Shaping a nanobody against a GntR family transcriptional regulator

The target, a GntR family regulator from Pseudomonadota: MPENWNDEQPIYRQLRDRVSGLIMDGTFSEGEAVPSVRTVAAEQQINHLTVAKAYQELVDIGVLEMKRGRGMFVLSGARQTLFDLERQKFEVNEVPAIVARLEMLGISIDQFISLLKAAK

The starting nanobody: EVQLVESGGGLVQPGGSLRLSCAASGFSFSKYLMSWVRQAPGKGLEWIGRINEDGDTYYNPSLKSLVTISRDNSKNTLYLQMNSLRAEDTATYYCAKKRRGAPSLFNPLLNLDYWGQGTTVTVSS

Predicted structure:
Amino acid sequence: MPENWNDEQPIYRQLRDRVSGLIMDGTFSEGEAVPSVRTVAAEQQINHLTVAKAYQELVDIGVLEMKRGRGMFVLSGARQTLFDLERQKFEVNEVPAIVARLEMLGISIDQFISLLKAAK
Amino acid sequence: EVQLVESGGGLVQPGGSLRLSCAASGFSFSKYLMSWVRQAPGKGLEWIGRINEDGDTYYNPSLKSLVTISRDNSKNTLYLQMNSLRAEDTATYYCAKKRRGAPSLFNPLLNLDYWGQGTTVTVSS
Repeated sequence: MPENWNDEQPIYRQLRDRVSGLIMDGTFSEGEAVPSVRTVAAEQQINHLTVAKAYQELVDIGVLEMKRGRGMFVLSGARQTLFDLERQKFEVNEVPAIVARLEMLGISIDQFISLLKAAK
Repeated sequence: EVQLVESGGGLVQPGGSLRLSCAASGFSFSKYLMSWVRQAPGKGLEWIGRINEDGDTYYNPSLKSLVTISRDNSKNTLYLQMNSLRAEDTATYYCAKKRRGAPSLFNPLLNLDYWGQGTTVTVSS
């Protein structure tokens, strides 16, 4: 069944992020094949070039590798690469945004820690 | 041959708990991701969650508070602990083995190659 794509983001970016998540959560192990561009495009009824773009971005950052005649594979070290990139994005983009919001709302660090513990 | 045999189903009262087991044979159980799936009467298949080789678990968000998946690799056995059961949890429960290299990024059910015959859980007051 085709996915309900978010209209606020390009499909190729959403697809790239989904593949990254499946690698990070262990669904696809390092050294395993991911579905071909053709398979994903047919399943989701989307342009195969959109799928190819998502896969190419993962190739560019060292997560996937095309093996000629065999398809697209998860590279050794890919899971760690993805964790490092996600941690960097969190620290660079999300943490500063959180800090700014806490300052706007007058929430102390101690109060924020309490809120985090309560939300667990 | 790969064989998966579920057990532990039966009648349980609302609010009750039940532990299902799945005995696995015919493959190197400790090297594979394993999943639980259920099918309520007259409904489609619903993926419950999975457990990785190392014990990490991932759940369908709608069922996360109800279930716990575990495995005992020394006994080649997969478990599903269910708590606070409700009538809508009445279903046939299946264990399944994840295939290597998956055909689907979006439907975890398509990534399962061998299924057990299921065990039926009935939640009735």

The target site combines a hydrophobic patch, including Trp5, Leu15, Val19, Leu22, Phe28, Pro35 and Val40, with the acidic residues Asp25, Glu32 and Glu43. The binder's CDR2 meets target Asp25 and Thr27, while its CDR3 lays Leu105 and Phe106 on the patch.

All structures and outcomes here come from computation, not measurement. Residues are numbered sequentially along each chain, without an antibody numbering scheme. Each design makes one change to the reference, the best binder so far, and is compared with it.

Problem: How does Ser104→Leu, in CDR3, fare against the starting design?

Solution: It ranks far worse. Serine hydrogen-bonds to target Glu43, whereas the leucine design cannot be placed reliably on the target. The lost hydroxyl or the added bulk may be responsible, but there are no dependable new contacts to examine.

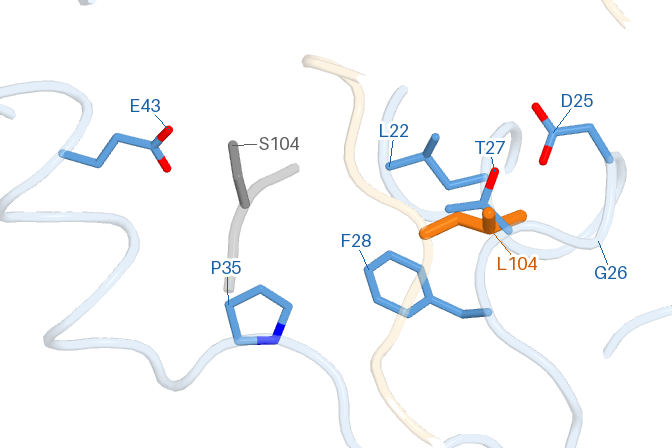
Ser104→Leu laid onto the earlier design's pose near target Phe28, Pro35 and Glu43, with the old side chain gray, the new one orange and target residues blue. Each close-up shows one of several predicted models, with close polar atoms joined by dashes; the text counts only contacts that most of the models share.

Problem: What does Pro103→Lys do in CDR3?

Solution: The predicted effect is positive, and this design becomes the reference. Proline only grazes target Pro35, Thr39 and Glu43, and lysine just brushes Pro35 and Thr39. Next door, binder Ala102 gains packing against target Pro35, so removing the rigid proline may let the loop settle more closely.

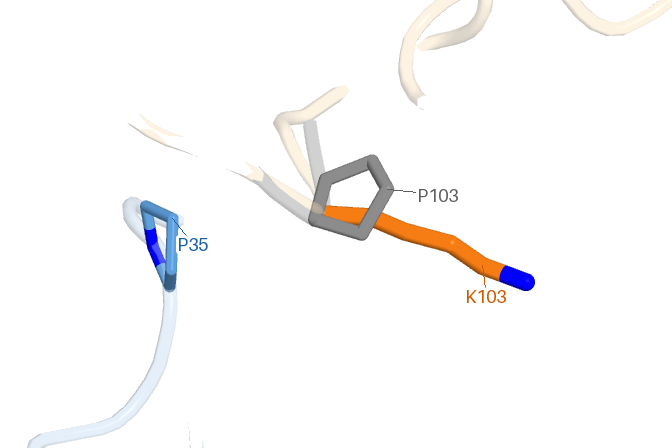
Pro103→Lys beside target Pro35.

Problem: Does Leu109→Ile, an exchange of isomers in CDR3, matter?

Solution: The design ranks better, and the change is kept. Neither side chain has a lasting contact with the target. Elsewhere, binder Leu33 now rests against target Thr27, and the backbone of binder Ala102 hydrogen-bonds to target Glu32. Isoleucine branches nearer the backbone and may act indirectly by shaping the loop.

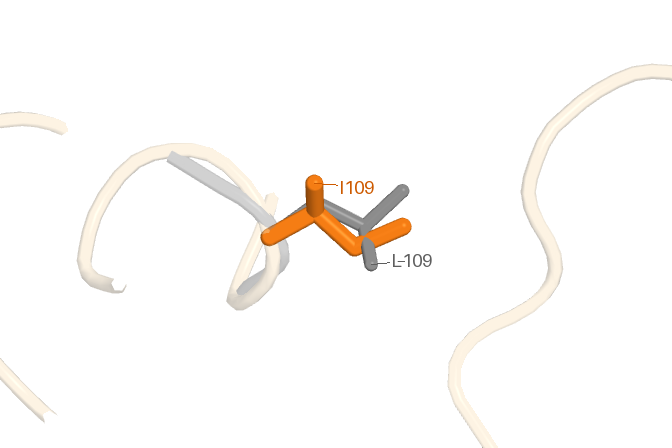
Leu109→Ile, with no target residue near enough to draw.

Problem: What follows from Gly101→Asn in CDR3?

Solution: The ranking is about the same, so glycine stays. Its backbone hydrogen bond to target Glu32 gives way to asparagine packing against target Ala33, and binder Ala102 also loses its bond to Glu32. The gain and losses may roughly cancel.

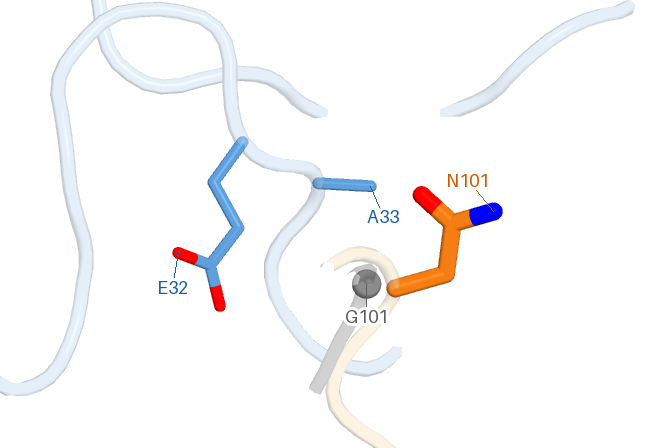
Gly101→Asn with target Glu32 and Ala33.

Problem: How does a design with Asn111→Arg in CDR3 compare?

Solution: It ranks worse and is set aside. Asparagine scarcely reaches target Phe28, while arginine lies against both Thr27 and Phe28. Binder Phe106 gains contact with target Leu22, and the backbone of binder Leu105 trades its hydrogen bond to target Arg18 for one to Glu43. Binder Ala102, however, loses its backbone bonds to target Glu32 and Ala33, suggesting that the extra packing pulls the loop out of position.

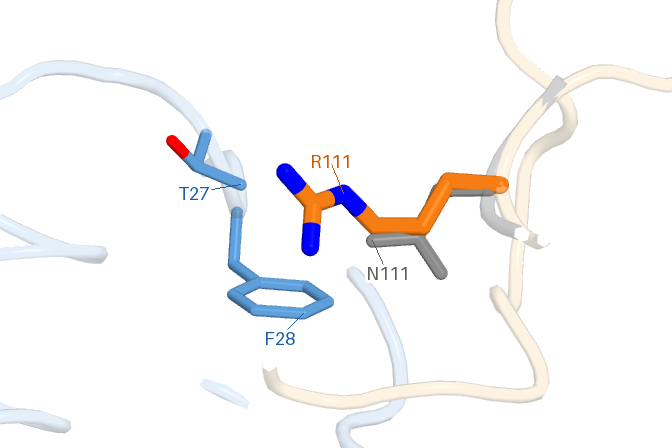
Asn111→Arg with target Thr27 and Phe28.

Problem: What comes of adding a positive charge to CDR3 with Leu110→Arg?

Solution: The predicted effect is neutral, and the reference stands. Leucine's faint contact with target Glu43 becomes a salt bridge. Pairing charges costs them some hydration, which may offset the attraction here.

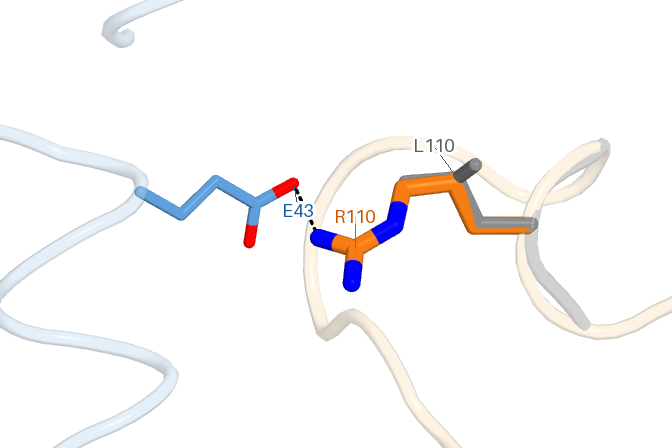
Leu110→Arg beside target Glu43.

Problem: In CDR2, what is the effect of Arg50→Pro?

Solution: The predicted effect is strongly negative, so arginine stays. It forms a salt bridge with target Asp25, hydrogen-bonds to that residue's backbone, and both bonds to and lies against target Thr27. Proline, uncharged and unable to donate hydrogen bonds, keeps none of this. Binder Tyr58, Ala102 and Leu105 also lose contacts, and a new salt bridge from binder Asp54 to target Arg79 apparently cannot compensate.

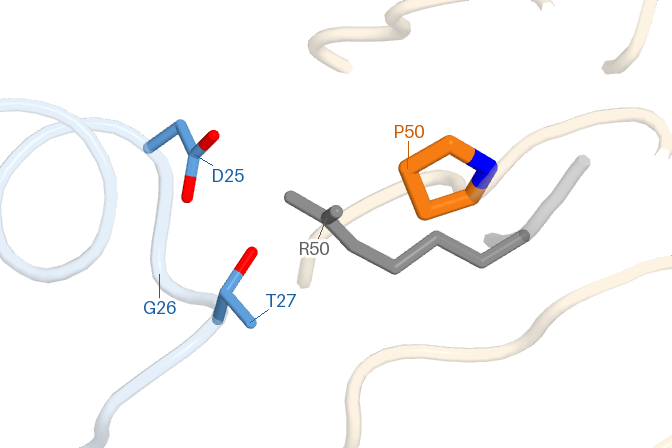
Arg50→Pro with target Asp25, Gly26 and Thr27.

Problem: How does Ser104→Gln, which keeps this CDR3 position polar, fare?

Solution: This design ranks far worse and is dropped. Where serine bonds to target Glu43, glutamine yields no trustworthy model of the complex. Since glutamine can also donate hydrogen bonds, polarity alone seems insufficient.

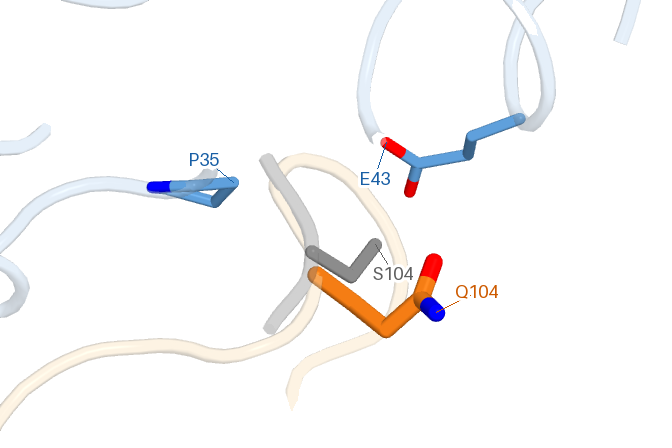
Ser104→Gln with target Pro35 and Glu43.

Problem: What about a charged side chain there, Ser104→Arg?

Solution: Again the predicted effect is strongly negative, and serine remains. Arginine could in principle replace the hydrogen bond to target Glu43 with a salt bridge, yet no reliable arrangement emerges. Its length may outweigh its complementary charge.

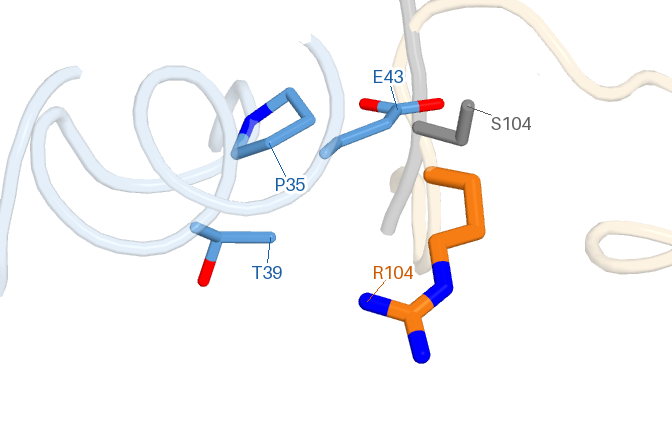
Ser104→Arg with target Pro35, Thr39 and Glu43.

Problem: What happens when Ala102→Gly removes a methyl group from CDR3?

Solution: The design ranks better and becomes the reference. Glycine gives up alanine's packing against target Phe28 and Pro35 and its backbone bond to Glu32, but keeps the backbone-to-backbone hydrogen bond with target Ala33. These losses do not explain the gain. Glycine may allow a more comfortable turn in the loop.

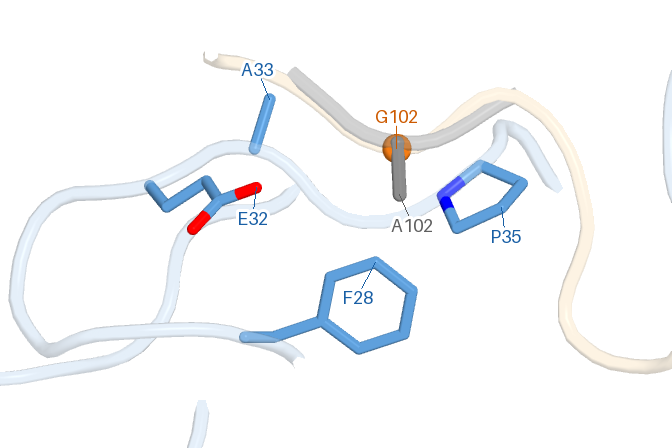
Ala102→Gly with target Phe28, Glu32, Ala33 and Pro35.

Problem: How does the same position respond to an aromatic ring, Gly102→Phe?

Solution: The result ranks far worse, so glycine is retained. Phenylalanine preserves the bond with target Ala33 and adds packing against Thr27, Phe28, Glu32 and Pro35, but binder Lys98 loses its hydrogen bond to the backbone of target Thr27. The ring probably crowds a spot better suited to a small residue.

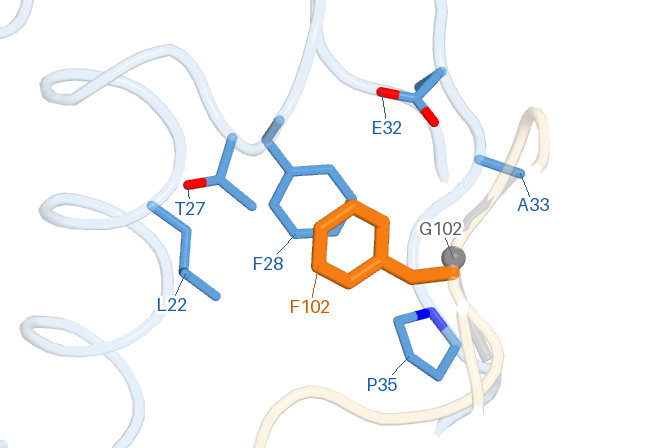
Gly102→Phe among target Leu22, Thr27, Phe28, Glu32, Ala33 and Pro35.

Problem: Further along CDR3, what does Asn107→Gly do?

Solution: It has a large negative predicted effect and is not kept. Both residues merely skim target Glu43, and binder Phe106 loses its packing against target Glu3. The contacts hardly explain so large a drop, though asparagine may help hold the loop's shape.

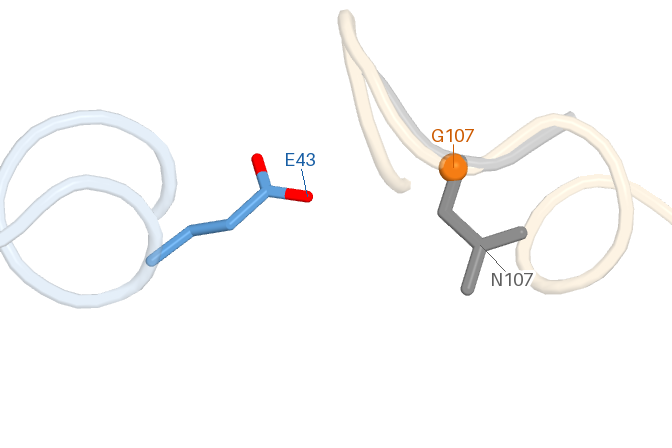
Asn107→Gly beside target Glu43.

Problem: Where does Arg100→Asn, removing a charge from CDR3, rank?

Solution: It comes out about level with the reference, which stays. Although this arginine forms a salt bridge with target Glu32 in the starting design, it makes only glancing contact in the reference, as does asparagine. With binder Lys98 now pairing with Glu32, there may be little to lose.

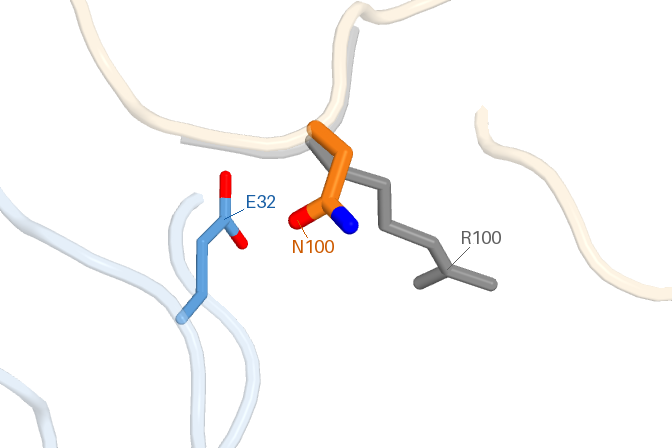
Arg100→Asn beside target Glu32.

Problem: What is the outcome of Ser104→Phe in CDR3?

Solution: The design ranks far worse and is discarded. Serine's hydrogen bond is replaced by packing against target Thr39 and Glu43, and the backbones of binder Leu105 and Phe106 now bond to Glu43. Across the site, binder Leu33 loses its packing with target Thr27, binder Tyr58 its hydrogen bond to target Asp25, and binder Lys98 its salt bridge to target Glu32. Bulk here seems to shift the binder, consistent with leucine, glutamine and arginine also faring badly.

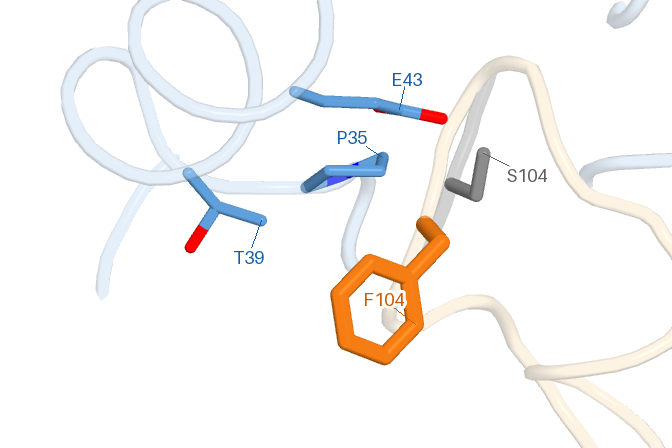
Ser104→Phe with target Pro35, Thr39 and Glu43.

Problem: Does Leu110→Tyr in CDR3 alter the ranking?

Solution: The ranking is essentially unchanged, and leucine stays. Either side chain only brushes target Glu43. Together with the arginine result, this suggests a tolerant position at the rim of the interface.

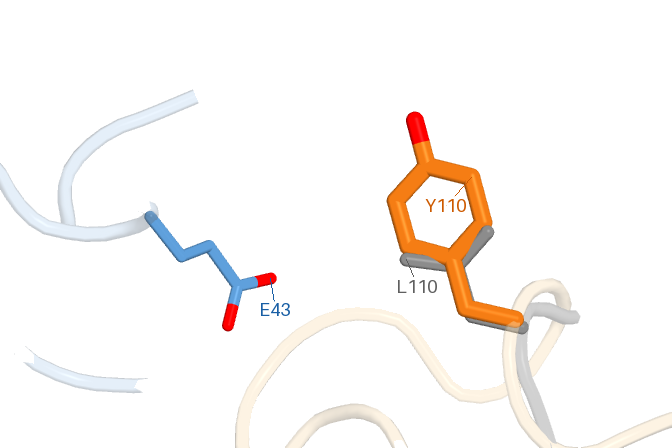
Leu110→Tyr beside target Glu43.

The best design overall carries Pro103→Lys, Leu109→Ile and Ala102→Gly. It ranks far better than the start, and its interface is predicted with confidence.

Its sequence: EVQLVESGGGLVQPGGSLRLSCAASGFSFSKYLMSWVRQAPGKGLEWIGRINEDGDTYYNPSLKSLVTISRDNSKNTLYLQMNSLRAEDTATYYCAKKRRGGKSLFNPILNLDYWGQGTTVTVSS

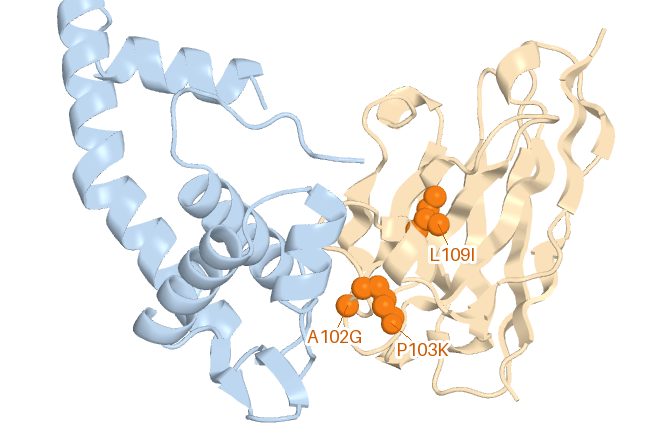
The final complex, with the target pale blue, the binder pale orange and the side chains that differ from the start as orange spheres.

The predictions favor a binder with polar anchors beside a hydrophobic CDR3 tip. In CDR2, Arg50 supplies positive charge for target Asp25, while binder Asn52 and Tyr58 hydrogen-bond to that residue's backbone. Binder Lys98 engages target Thr27 and Glu32, and the large nonpolar side chains of binder Leu105 and Phe106 cover the hydrophobic patch. Of these, only Arg50 is tested by a change, so the others' roles rest on modelled contacts.

Within CDR3, the predictions favor glycine at 102, lysine over proline at 103, a small serine at 104 bonding to target Glu43, asparagine over glycine at 107, and isoleucine over leucine at 109. Positions 100, 101 and 110 tolerate the changes tried. The predictions argue against bulk at 102 or 104, arginine at 111 and proline at 50, and more broadly against gaining packing at the expense of the established polar network.